# Designing a minibinder for a flavin-nucleotide-binding protein

The target is a flavin-nucleotide-binding protein from Chloroflexota.

Target sequence: MHESEPRAIPTAFVRIENEFFIHGSRVAGNIKALASGIMACISVTRLDGLVLARSGFNHSMNYRSVIIYGSGTKVDSNEEKLPILNAFIDHLIPGRSDDGLKPISKQNLIDTTLIKYPLNEVSAKIRTGHPNDENDDYNLPVWAGIIPILRQFGDPITDPKMRFPTAVPDYVKTYQK

Starting binder: SEKEILKVRGTENDPTKHTKDLKKVIELSKRNPDAKKFIKIVNELLDEDSPFATVGPGTPPEF

This is the structural model for those sequences.
């Protein structure tokens, strides 16, 4: 981070009530910078469709986005970090942290920086619906409309390194989102 | 006022809604349809099982 221009990077998150958490390696430069309290911009976006207009200029996307602004504070206590890090697991897929995993170790906690952001200053932007064209452009016979983007989760693929014939858990088989 | 709690900026097709105090918008959402829609989007994107955000330096826009 300090060796180059500011960066925006993808990172996992979890929301707990009115707080937003990210984590990363204790030695990662971008994580160190965020943990030092720089003002951050956190973006979560989902694309919902392509919007094809009559005018080239009016082509667009349908989407939903949330942006959180604020300065992060490091969570210092391993006692506080542990339940939050377990929440990252369940944010990925509900029920997972209760399924007999190897517990997060003290060394895992030491090696991980956890950063808290209050959910105070938040923007949302959304676009839904059909293309919007100038009135005269509707006289063009070109097709216009929406191509919806649908998200579909595939069938689970069992790790070929499994050593036991453990069945795919029900919460995995039925996962949709 | 309610407009000060949840502000709108941007073009007609792509409005940005913004608050400096999400708690006030949560309370407002009990009686205000626009605040309810805003909170719904926030909850969908932050509480759904989506794995990633993009995080970097940045300051909030002027409203």
């Amino acid at each position: 981070m300090h060796e180059s221009e500011p960066r925006a990077i993808p990172t996992a998150f979890v929301r707990i009530e009115n707080e937003f958490f990210i984590h990363g390696s204790r030695v990662a430069g971008n994580i160190k910078a965020l943990a030092s309290g720089i003002m951050a911009c956190i973006s979560v976006t989902r694309l919902d469709g392509l919007v094809l207009a009559r005018s080239g200029f009016n082509h667009s996307m349908n989407y939903r986005s949330v942006i959180i602004y604020g300065s992060g504070t490091k969570v210092d206590s391993n006692e506080e970090k542990l339940p939050i890090l377990n929440a990252f697991i369940d944010h990925l897929i509900p029920g997972r942290s209760d399924d007999g995993l190897k517990p997060i170790s003290k060394q895992n906690l030491i090696d991980t920086t956890l950063i808290k952001y209050p959910l105070n200053e938040v923007s949302a932007k959304i676009r839904t619906g059909h293309p919007n064209d100038e009135n005269d452009d509707y006289n063009l016979p070109v097709w216009a409309g929406i191509i919806p983007i649908l998200r579909q989760f595939g069938d689970p693929i069992t790790d070929p390194k499994m050593r036991f014939p453990t069945a795919v858990p029900d919460y995995v088989k039925t996962y949709q989102k | 006022s309610e407009k000060e709690i949840l502000k709108v900026r941007g073009t007609e097709n792509d409005p940005t809604k913004h608050t400096k105090d999400l708690k006030k918008v949560i309370e407002l959402s009990k009686r205000n349809p626009d605040a309810k829609k805003f909170i719904k989007i926030v909850n969908e994107l932050l509480d759904e099982d989506s794995p990633f955000a993009t995080v970097g330096p940045g300051t909030p826009p002027e409203f």

None of these binders has been made or tested; structures and binding effects alike are predictions.

## The second helix and its adjoining loop

Could the binder mutations p.Leu46Phe/p.Phe52Tyr/p.Pro60Ile improve predicted binding over the start, our first working design?

Result: No, binding likely falls sharply. Binder Leu46 originally nestles among target residues including Phe20, Val44, Ile68 and Leu119, while Phe52 lies against target Pro10 to Ala12, and Pro60 against target Tyr69 and Glu121. The mutant cannot be placed reliably. A ring may overcrowd the Leu46 pocket, but any of the mutations could be responsible.

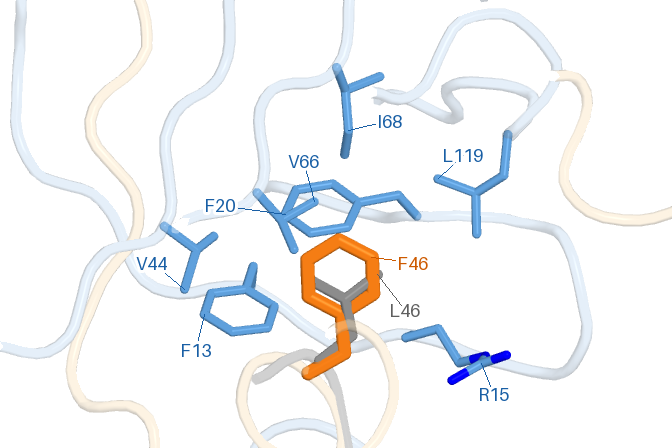
Binder p.Leu46Phe, with the old side chain gray, the new one orange, and target residues including Phe20, Val44 and Ile68 blue. Each close-up shows one of several predicted models, with close polar atoms joined by dashes; only those that persist from model to model count as bonds in the text.

With p.Leu22Val/p.Leu46Tyr, would you expect a stronger or weaker binder?

Result: Much weaker, by prediction. No dependable bound structure emerges. Tyrosine may crowd the same pocket, though shortening first-helix Leu22 could also spoil its fit against target Leu119, Asn120 and Val122.

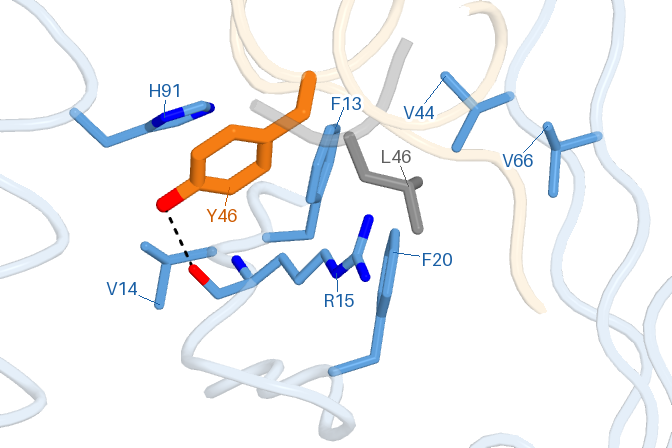
Binder p.Leu46Tyr among target Phe13, Arg15, Phe20 and Val44.

What is your estimate: does p.Asp49Ser/p.Pro51Asp strengthen, weaken or preserve binding?

Result: Strengthens, by this estimate, and both mutations enter the working design. In the binder's loop, Pro51 only grazes the target, whereas Asp51 forms a salt bridge with target Arg151. Position 49 trades contact with target Lys177 for a backbone hydrogen bond to target His91. The charge pair plausibly helps, although neither mutation is tested alone.

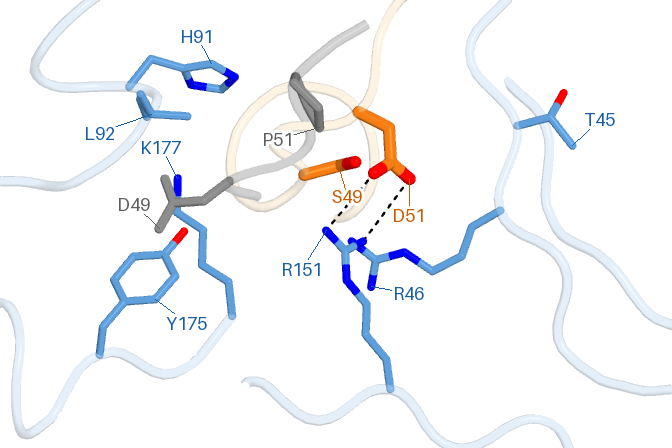
Binder p.Asp49Ser/p.Pro51Asp near target Arg46, His91, Arg151 and Lys177.

How should p.Leu46Tyr/p.Phe52His/p.Ala53Thr compare with the working design in predicted affinity?

Result: It is predicted to fall far short. Binder Ala53 normally pairs with the backbone of target Thr11 and touches target Phe13, but this mutant has no trustworthy pose. An aromatic residue at 46 is again a suspect, though never isolated.

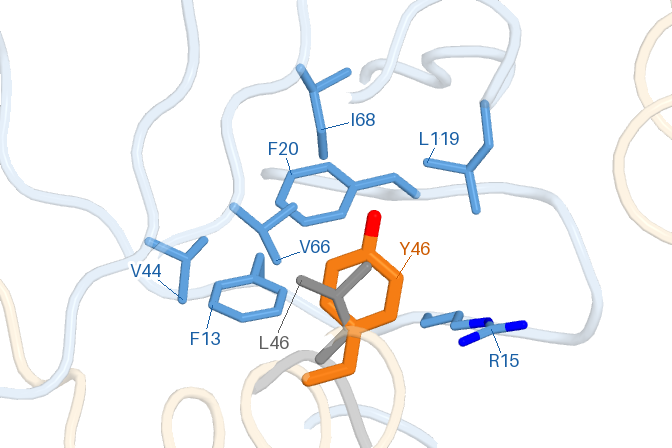
Binder p.Leu46Tyr among target Phe20, Val44, Ile68 and Leu119.

## The paired strands and their neighbors

Could p.Asp47Glu/p.Glu48Gln/p.Gly56His boost predicted binding?

Result: No, it likely reduces binding greatly. Binder Glu47 keeps the salt bridge to target Arg15, and position 48 remains peripheral. His56, in the third strand, keeps the backbone bond to target Cys41 and adds packing there and on target Ala8. Elsewhere, the second strand's pairing changes, and binder Lys17 loses its bond to target Ala124. Bulk in place of glycine may shift the binder.

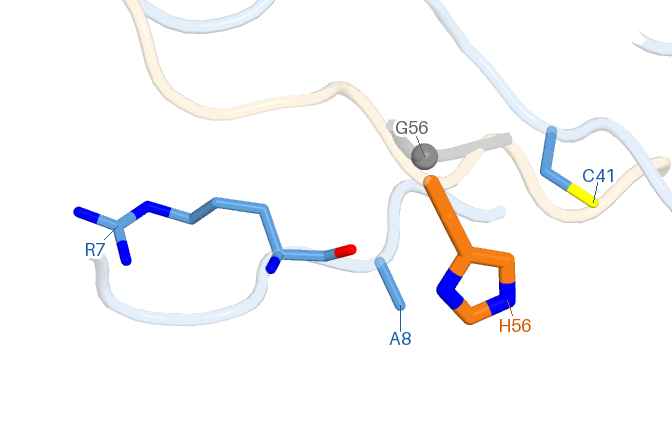
Binder p.Gly56His beside target Arg7, Ala8 and Cys41.

Would you expect p.Phe38Ala to give a stronger or weaker binder?

Result: Far weaker, as modelled. Binder Phe38 reaches from the second helix onto target Val122, Ser123 and Ala124. With alanine, no convincing complex is found, suggesting that the ring supplies packing a methyl group cannot replace.

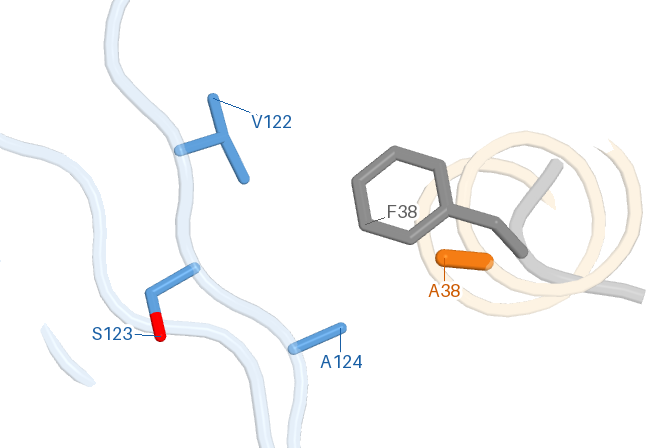
Binder p.Phe38Ala against target Val122, Ser123 and Ala124.

Is p.Asp14Glu likely to strengthen, weaken or preserve binding?

Result: Strengthens, by this estimate, so it joins the working design. Binder Asp14, in a loop, forms a salt bridge with target Lys125. Glu14 instead hydrogen-bonds to target Tyr63 and lies against target Tyr63, Lys125 and Arg127. The charge is unchanged, so the extra reach probably explains the gain.

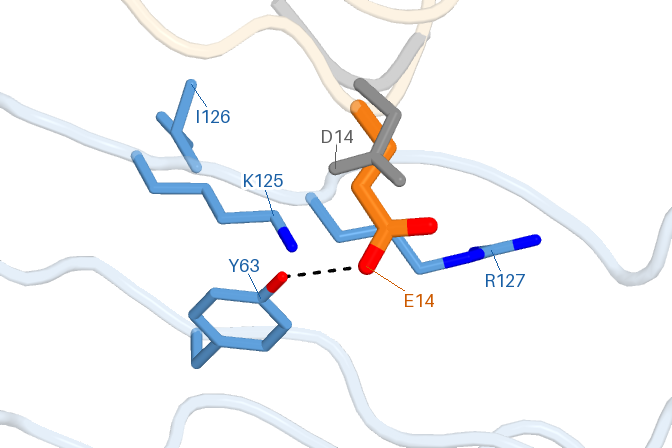
Binder p.Asp14Glu with target Tyr63, Lys125 and Arg127.

Where would you place p.Asn43Gln/p.Asp47Glu/p.Ala53Leu relative to the working design?

Result: Its computed binding falls far short. Binder Gln43 loses the hydrogen bond to target Arg15, while Glu47 retains the salt bridge. Leu53 extends to target Phe20, Ile42 and Val44, but binder Leu46 loses touch with target Arg15 and Phe20. The two leucines may compete for one pocket.

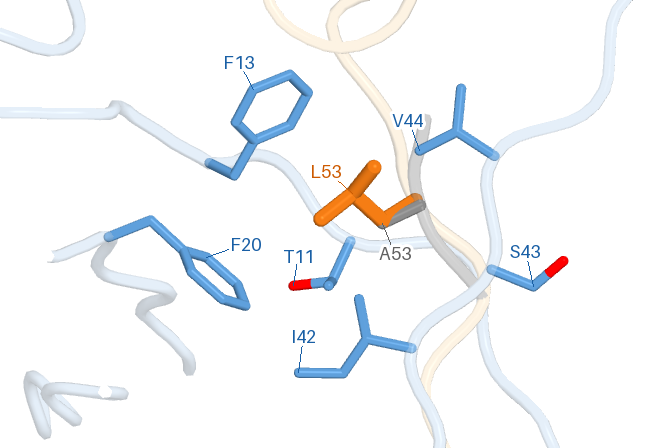
Binder p.Ala53Leu among target Phe13, Phe20, Ile42 and Val44.

Could p.Phe52Trp raise the predicted affinity?

Result: No, binding likely stays level. Both rings rest on target Pro10, Thr11 and Ala12, so the larger one finds no new partner. The binder keeps Phe52.

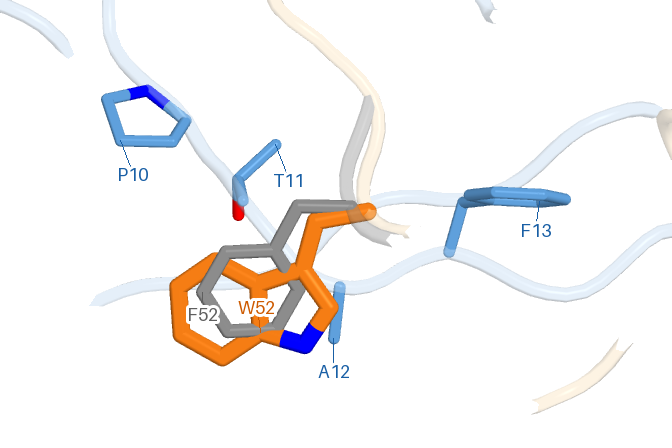
Binder p.Phe52Trp over target Pro10, Thr11 and Ala12.

Given p.Asp51Val/p.Ala53Gln, would you predict stronger or weaker binding?

Result: Much weaker, by prediction. Binder Asp51 by now forms salt bridges with target Arg46 and Arg151, which valine exchanges for contact with target Pro10. Gln53 touches target Ala8 but loses the backbone bond to target Thr11. Lost charge pairing and disturbed strand pairing may both contribute.

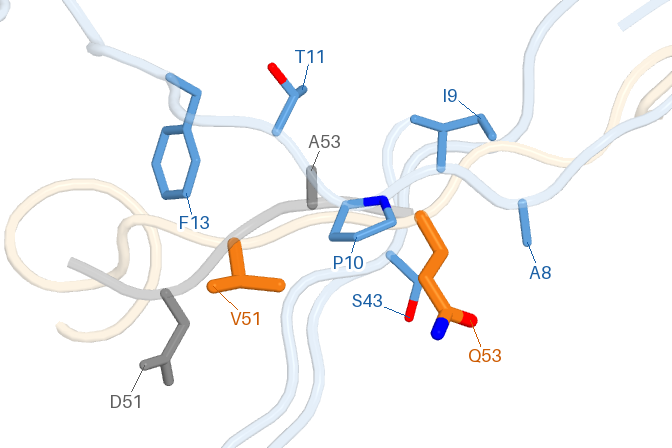
Binder p.Asp51Val/p.Ala53Gln near target Ala8, Pro10 and Thr11, with the old binder overlaid on the new pose.

## Around the target's Asn120 to Asn132 stretch

By your estimate, does p.Asn13Trp/p.Thr59Phe strengthen, weaken or preserve binding?

Result: Preserves it, by this estimate, and neither mutation is kept. Binder Trp13 gives up asparagine's side-chain hydrogen bonds to target Thr128 and Asn132, but holds the backbone bond to Thr128 and leans on target Arg127 and Asn132. In another loop, Phe59 settles against target Met39. New packing may offset the lost bonds.

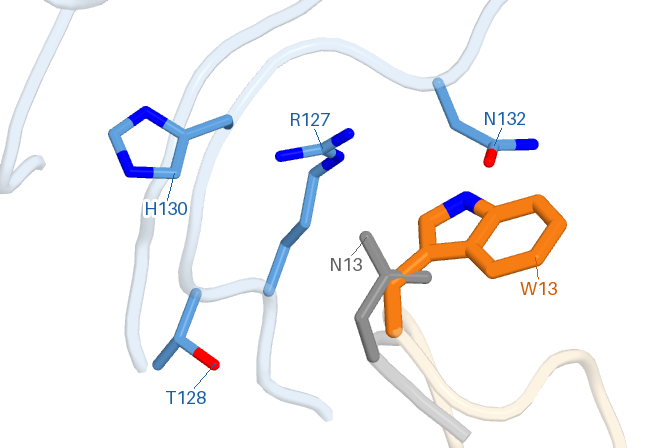
Binder p.Asn13Trp beside target Arg127, Thr128 and Asn132.

How might p.Asn13Ile compare with the working design?

Result: It falls far short in modelled affinity. Binder Ile13 loses all the hydrogen bonds at this position, including the backbone one. Binder Glu14 and Pro15 also lose their bonds to target Tyr63 and Ile126, respectively. Since bulky tryptophan is tolerated, isoleucine's branching next to the backbone may be what distorts the loop.

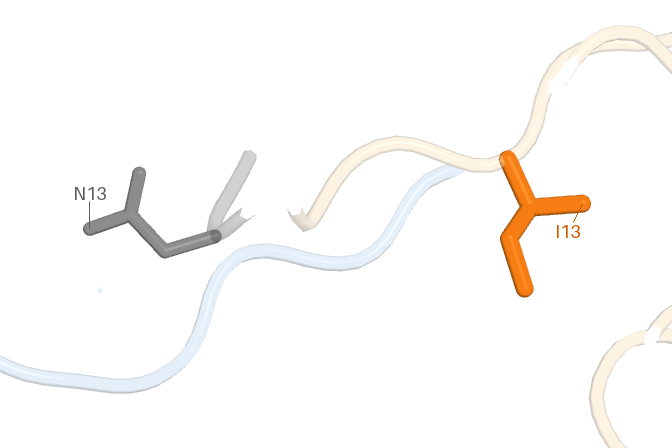
Binder p.Asn13Ile, with the old binder overlaid on the new pose.

Could p.Thr19Trp/p.Asn43Asp improve predicted binding?

Result: No, it likely reduces binding. Second-strand Trp19 adds packing to the backbone bond with target Val122, and Asp43 turns a hydrogen bond with target Arg15 into a salt bridge. However, binder Leu22 loses its backbone bond and packing with target Asn120, which may outweigh those gains.

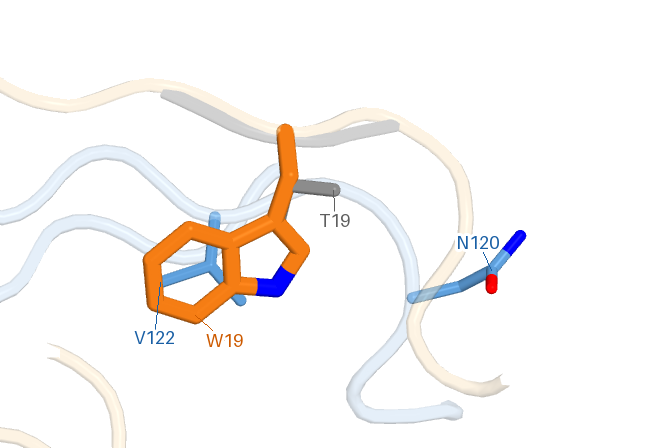
Binder p.Thr19Trp near target Asn120 and Val122.

## The helix face and surrounding loops

Would you expect p.Glu14Thr/p.Leu45Asn/p.Pro61Lys to bind more strongly or more weakly?

Result: More weakly, as computed. Binder Thr14 touches only target Arg127, and Lys61 loses proline's contact with target Tyr69. In the second helix, Asn45 hydrogen-bonds to the backbone of target Val44 and Arg64 but sacrifices leucine's packing on them. Any of these losses could matter.

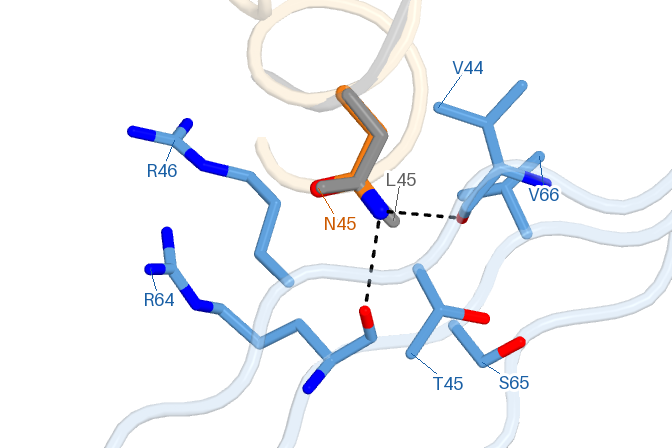
Binder p.Leu45Asn among target Val44, Arg46, Arg64 and Val66.

What is your best guess for p.Asn13Gln/p.Glu48Asp/p.Thr59Glu: does it strengthen, weaken or preserve binding?

Result: Strengthens, by this estimate, making it the working design. Binder Gln13 keeps the bonds to target Thr128 and trades the one to target Asn132 for bonds to target Arg127 and the His130 backbone. Asp48 forms salt bridges with target Arg46 and Arg151, where glutamate scarcely engaged. Glu59 rests on target Met39. The new polar contacts plausibly help, but the credit cannot be divided.

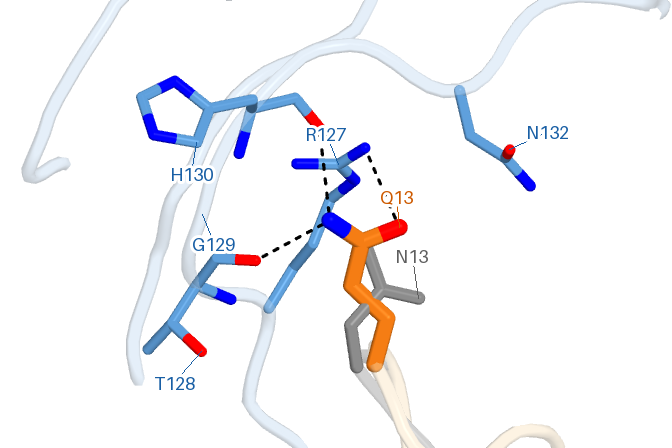
Binder p.Asn13Gln beside target Arg127, Thr128 and His130.

How would you rank p.Leu45Met/p.Glu59Val against the working design?

Result: It matches it closely in predicted affinity and is not adopted. Binder Met45 covers much the same surface as leucine, including target Val44, Arg64 and Val66, suggesting that either hydrophobic chain suits. Val59 only brushes target Met39 and Tyr69.

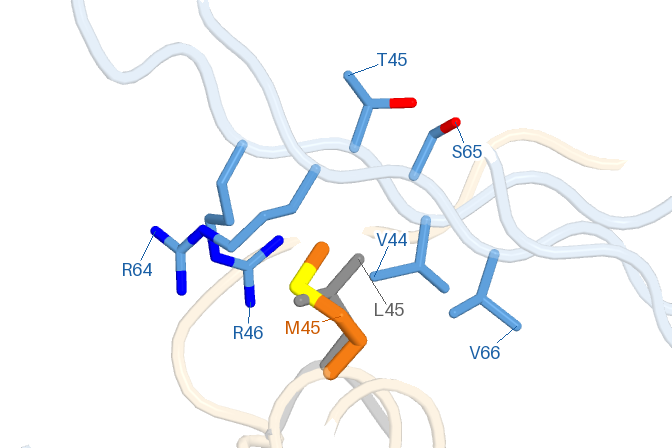
Binder p.Leu45Met among target Val44, Arg46, Arg64 and Val66.

## The whole interface

The best design carries p.Asn13Gln/p.Asp14Glu/p.Glu48Asp/p.Asp49Ser/p.Pro51Asp/p.Thr59Glu. It is predicted to bind far better than the start, with a confidently modelled interface.

Final binder: SEKEILKVRGTEQEPTKHTKDLKKVIELSKRNPDAKKFIKIVNELLDDSSDFATVGPGEPPEF

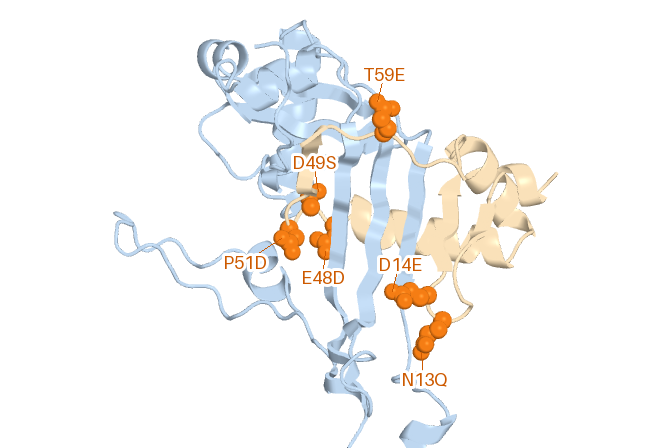
The final complex, with the target pale blue, the binder pale orange, and side chains that differ from the start as orange spheres.

The predictions favor a binder whose strands, around positions 15 to 19 and 53 to 56, pair with the target's backbone. Hydrophobic side chains support them: Phe38, leucine or methionine at 45, Leu46, and phenylalanine or tryptophan at 52. In the loops, they favor polar reach from Gln13 and Glu14 toward target Arg127 and Tyr63, and aspartates at 48 and 51, alongside Ser49, near target Arg46 and Arg151. Binder position 59 appears permissive.

They disfavor alanine at 38 and isoleucine at 13. On the less direct evidence of combined mutations, they also discourage aromatics at 46, a polar residue at 45, and enlarging binder Ala53 or Gly56.